The target was a bacterial nucleotidyltransferase substrate binding protein.

Target sequence: MSDQDIRWIQRFNHFGKALSQLGDAVELAKVRPLSKLEEQGLIQAFEFTHELAWNTLKDFLDGRGVQNLYGSRDATREAFKTGLIENGEAWMNMIQSRNLTSHTYDEATAAQIASSICTAYYVEFEALRIKLDGLKPGTNP

Starting minibinder sequence: MSEEEKIEEEIEEVAKMIAVDGIKMIFYAIIFVQIIANSSDDDSEDDIEDVLETALDMFMRTLKRKMRHMKMLKKLLRRNRRNDSQ

All structures and effects of sequence changes were predicted by computation, not measured.

## Variant 1: M17F+R61E

M17F+R61E was predicted to weaken binding relative to the starting sequence, the first parent. In the binder's first helix, Phe17 kept methionine's contact with target Tyr105 and also reached Ser102, His103 and Thr104. In the second helix, Glu61 lost arginine's salt bridge to target Glu51, which may have outweighed the added packing.

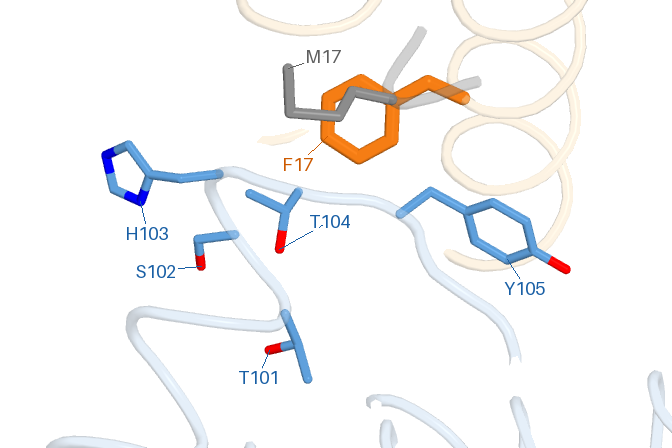
M17F near target Ser102 to Tyr105, with the old side chain gray, the new one orange and target residues blue. Dashes in these pictures mark polar contacts in a single prediction; some don't hold up in repeat predictions, and the text doesn't count them.

## Variant 2: E13R+R65Y

E13R+R65Y gave a binder likely on par with the parent sequence. Neither residue at binder position 13 made steady target contact. Tyr65 still lay against target Ser102 but lacked arginine's hydrogen bond, suggesting that this bond was dispensable.

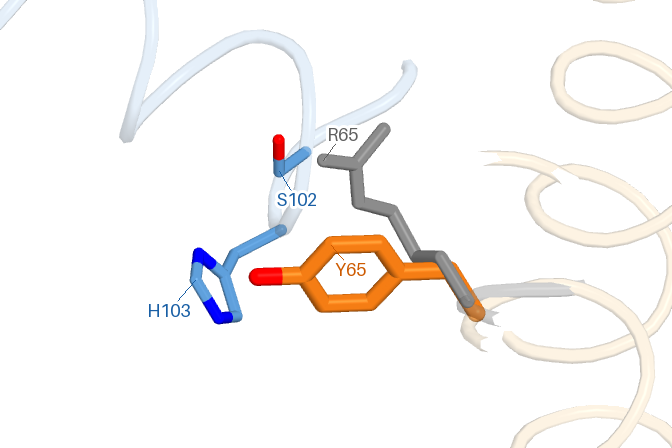
R65Y beside target Ser102 and His103.

## Variant 3: F27Q+R65I

The binder carrying F27Q+R65I underperformed the parent sequence in predicted binding, and its placement on the target became uncertain. Binder Phe27 had covered target Leu37, Gln40, Gly41 and Gln44. Since position 65 had tolerated tyrosine, trading this broad ring for a polar amide was the likelier cause, though isoleucine might also have contributed.

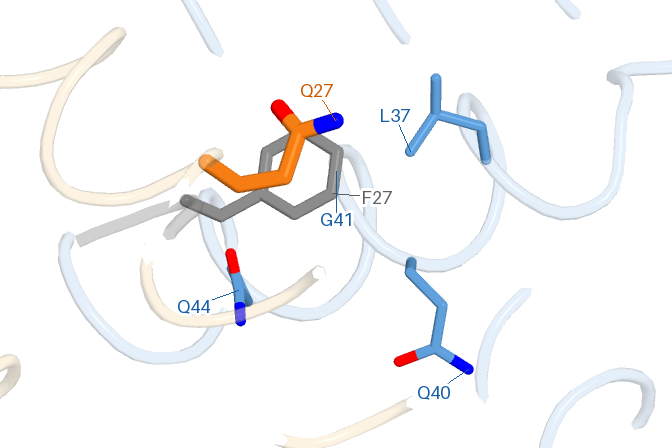
F27Q with target Leu37, Gln40, Gly41 and Gln44.

## Variant 4: F27Y+V51M

F27Y+V51M was computed to weaken binding, again without a reliable model of the complex. Tyrosine added a hydroxyl to the binder's Phe27 ring, while methionine lengthened its Val51, which had rested against target His14 and Leu52. Either could have crowded the interface.

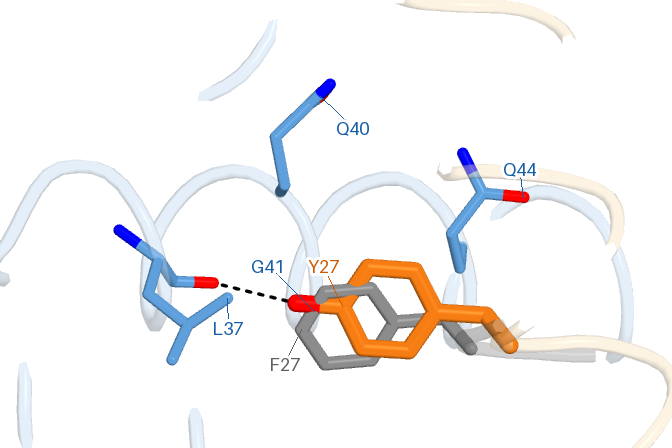
F27Y with target Leu37, Gln40, Gly41 and Gln44.

## Variant 5: E13Q+Y28T

E13Q+Y28T likely made a far better binder and became the parent sequence. Binder Tyr28 had hydrogen-bonded to target Gln44 and Glu47; Thr28 kept the Gln44 bond and packed against Phe48. Binder Gln13 only grazed target Tyr105.

Binder Ile31, Gln34 and Ile35 also gained contacts with target Ala45, Gln21 and Lys17, respectively. The smaller threonine may have let the first helix settle closer, although neither change was tested alone.

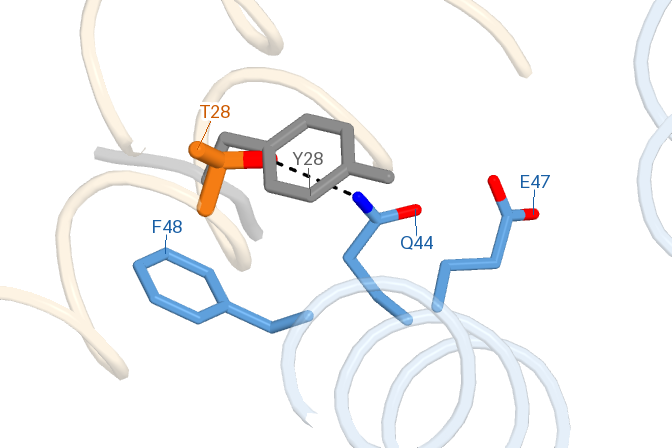
Y28T among target Gln44, Glu47 and Phe48.

## Variant 6: I35Y+N38E

With I35Y+N38E, the binder fell far below the parent sequence in modelled binding. Binder Ile35 had nestled among target His14, Lys17, Ala18 and Phe48. Tyr35 hydrogen-bonded to His14 but lost Ala18 and Phe48. Binder Glu38 bonded to target Gln21, yet approached the like-charged target Asp24. The new hydrogen bonds apparently could not repay the lost nonpolar packing.

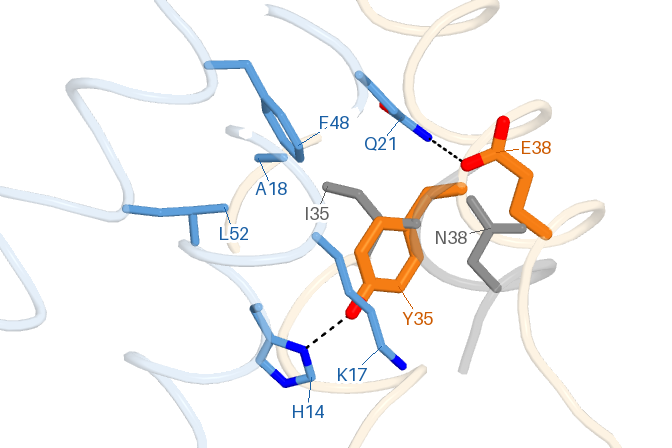
I35Y+N38E near target His14, Lys17, Ala18, Gln21 and Phe48.

## Variant 7: I23L+S39N

I23L+S39N was predicted to strengthen binding, and both changes entered the parent sequence. Binder Leu23 touched target Leu37, as isoleucine had. Binder Asn39 kept serine's hydrogen bond to target Lys17 and added packing against it. Binder Asp50 also gained packing on target Arg11 and a hydrogen bond to His14. These additions may explain the gain, but neither change could be credited alone.

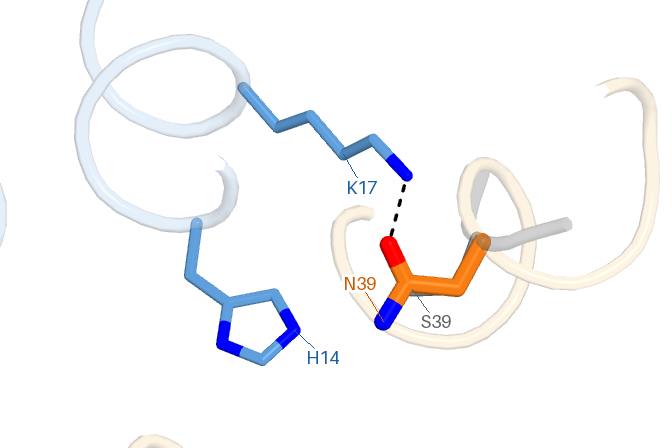
S39N beside target His14 and Lys17.

## Variant 8: I30L+V51M

I30L+V51M likely produced a far poorer binder than the parent sequence. Binder position 30 had no steady target contact before or after. Met51 touched target His14 and Phe48, like valine, but binder Asn39 and Asp50 lost their hydrogen bonds to the target. Methionine had now appeared in two weaker variants, hinting that its length displaced neighbouring contacts.

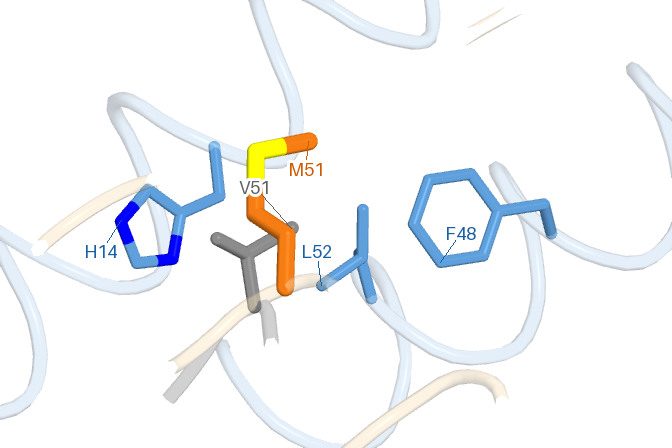
V51M with target His14, Phe48 and Leu52.

## Variant 9: N39E+M58F

The N39E+M58F binder greatly underperformed the parent sequence in the predictions. Binder Glu39 formed a salt bridge with target Lys17, but Phe58 lost methionine's contacts with target Glu47, Phe48 and Glu51. Binder Arg65 also lost its bond to target Ser102. A rigid ring probably could not fit where flexible methionine had lain.

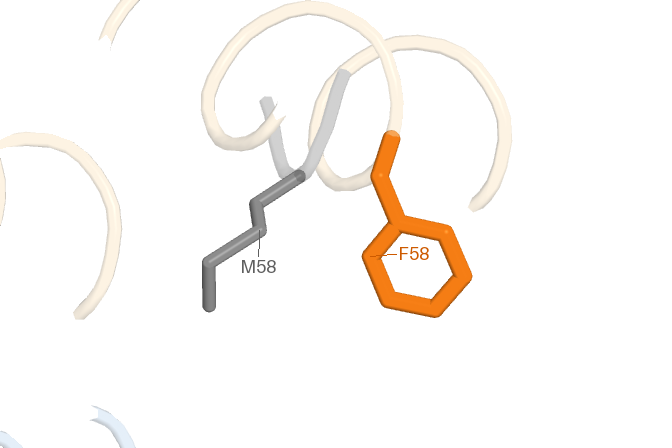
M58F, with the old binder overlaid on the new pose and no target residue near enough to draw.

## Variant 10: D21F+M58V

D21F+M58V was expected to weaken binding sharply, and no dependable binding pose emerged. Binder Asp21 had made no steady target contact, whereas Met58 had spanned target Glu47, Phe48 and Glu51. Valine is shorter and less suited to helices, so it was the stronger suspect, though the new phenylalanine could also have interfered.

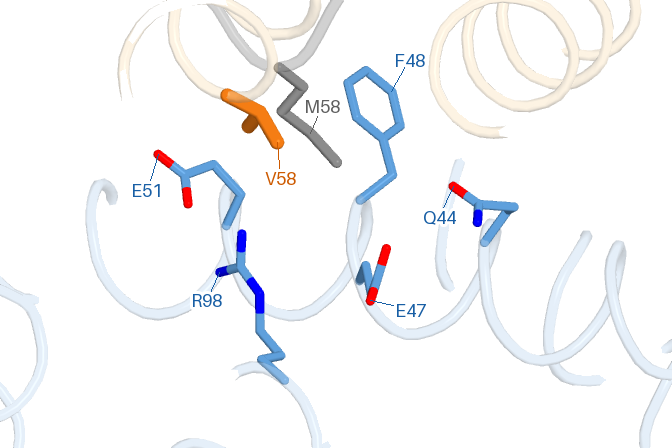
M58V near target Glu47, Phe48 and Glu51.

## Variant 11: N38E+N39S

N38E+N39S left the binder likely level with the parent sequence, which was kept. Binder Glu38 only brushed target Lys17, and Ser39 preserved the hydrogen bond to it. Binder Asp50 lost its contacts, but Asp47 gained some with target Gln10 and His14, perhaps compensating. Tolerance of Glu38 here pointed toward Tyr35 as the main problem in variant 6.

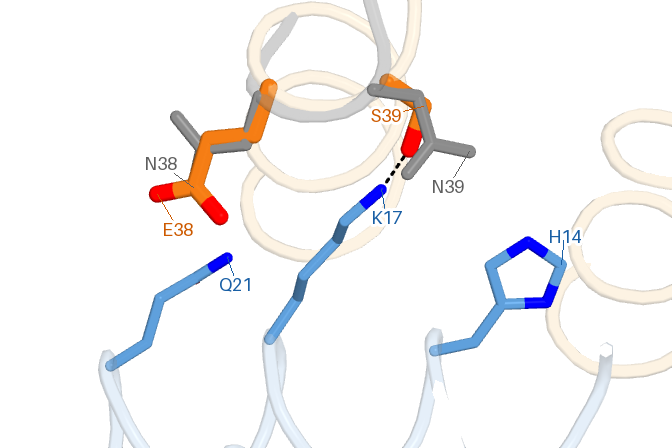
N38E+N39S near target His14, Lys17 and Gln21.

## Variant 12: K24L+I35L

Carrying K24L+I35L, the binder trailed the parent sequence badly in computed binding and could not be placed reliably. Binder Lys24 had lain along target Gln44 and formed a salt bridge with Glu47, which leucine cannot do. Binder Leu35 stayed hydrophobic but moved the branch point of a side chain that had fitted target Lys17, Ala18 and Phe48. Either change could have been responsible.

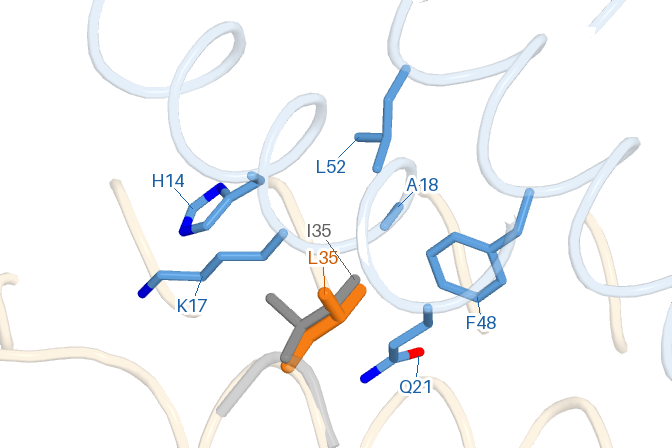
I35L among target Lys17, Ala18 and Phe48.

## Variant 13: N39S+V51L

N39S+V51L was predicted to leave binding about unchanged and was not carried forward. Binder Ser39 again bonded to target Lys17. Leu51 kept valine's contacts with target His14 and Phe48 and added Leu52, while binder Thr54 lost Phe48. Position 51 thus seemed to accept a somewhat larger, branched side chain.

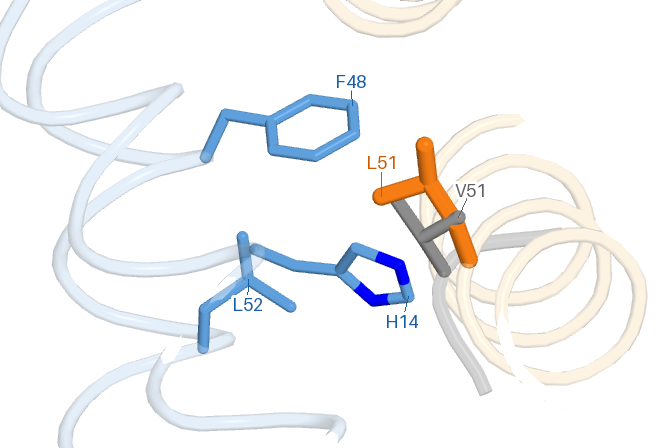
V51L with target His14, Phe48 and Leu52.

## Variant 14: V20A+N39D

V20A+N39D likely bound far more weakly than the parent sequence, with no trustworthy pose. Alanine trimmed binder Val20, which had rested on target Tyr105. Binder Asp39 might have been expected to suit target Lys17, yet both acidic replacements there came in much poorer variants. Each had an accompanying change, so the cause remained open.

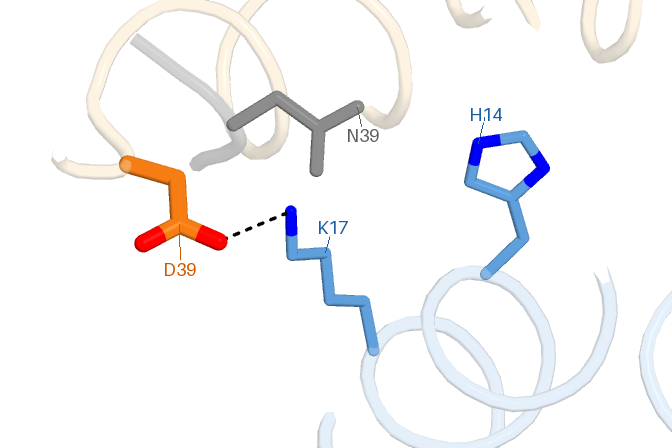
N39D beside target His14 and Lys17.

## Variant 15: Q13E+D57R

The binder with Q13E+D57R fell well short of the parent sequence in predicted binding, and its position was unresolved. In the parent, binder Gln13 hydrogen-bonded to the backbone of target Tyr105; glutamate lacks its amide donor. Binder Asp57 had sat near target Glu51, so arginine looked favorable on charge alone, but any such benefit did not rescue the variant.

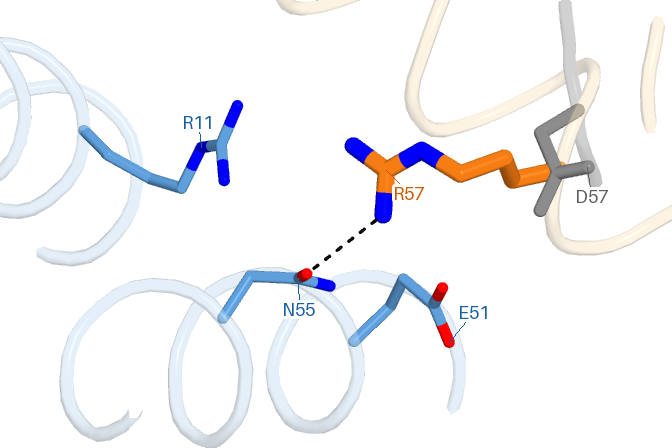
D57R near target Arg11, Glu51 and Asn55.

## Variant 16: F27I+F32Y

F27I+F32Y was computed to weaken binding greatly. Of the four target residues under binder Phe27, isoleucine retained only Gln44. Binder Tyr32 kept phenylalanine's contact with target Phe48 and added Ala18 and Gln21. The binder shifted, and its Gln13 and Val20 lost target Tyr105, suggesting that local gains had cost contacts farther along the helix.

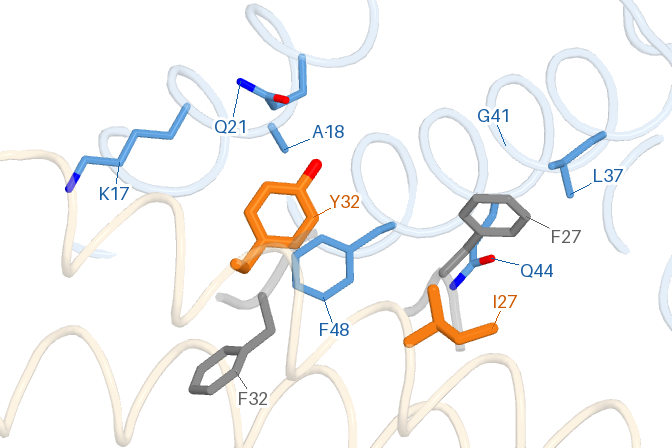
F27I+F32Y with target Ala18, Gln21, Leu37, Gly41, Gln44 and Phe48.

## What the target wants from a binder

The best design was variant 7, carrying E13Q+I23L+Y28T+S39N, with a confidently modelled interface and far better predicted binding than the start.

Final sequence: MSEEEKIEEEIEQVAKMIAVDGLKMIFTAIIFVQIIANNSDDDSEDDIEDVLETALDMFMRTLKRKMRHMKMLKKLLRRNRRNDSQ

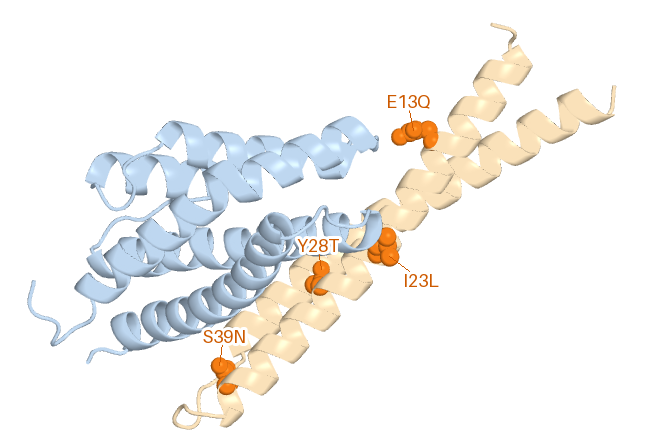
The final complex, with the target pale blue, the binder pale orange and the changed side chains as orange spheres.

The predictions favored close, largely nonpolar packing around target Phe48, supplied by binder Ile31, Phe32, Ile35, Ala55, flexible Met58 and valine or leucine at 51. They also favored binder Phe27 over target Leu37 and Gly41, small polar Thr28 at target Gln44, and Gln13 and Val20 at target Tyr105.

Among polar contacts, they favored keeping binder Lys24 and Arg61 opposite target Glu47 and Glu51, and a neutral asparagine or serine at 39 beside target Lys17. Binder positions 38 and 65 appeared more forgiving.

Although changes were always paired, the predictions argued against replacing binder Phe27 or Met58, and against tyrosine at 35, methionine at 51 or an acid at 39. A new hydrogen bond or salt bridge did not appear to make up for lost packing.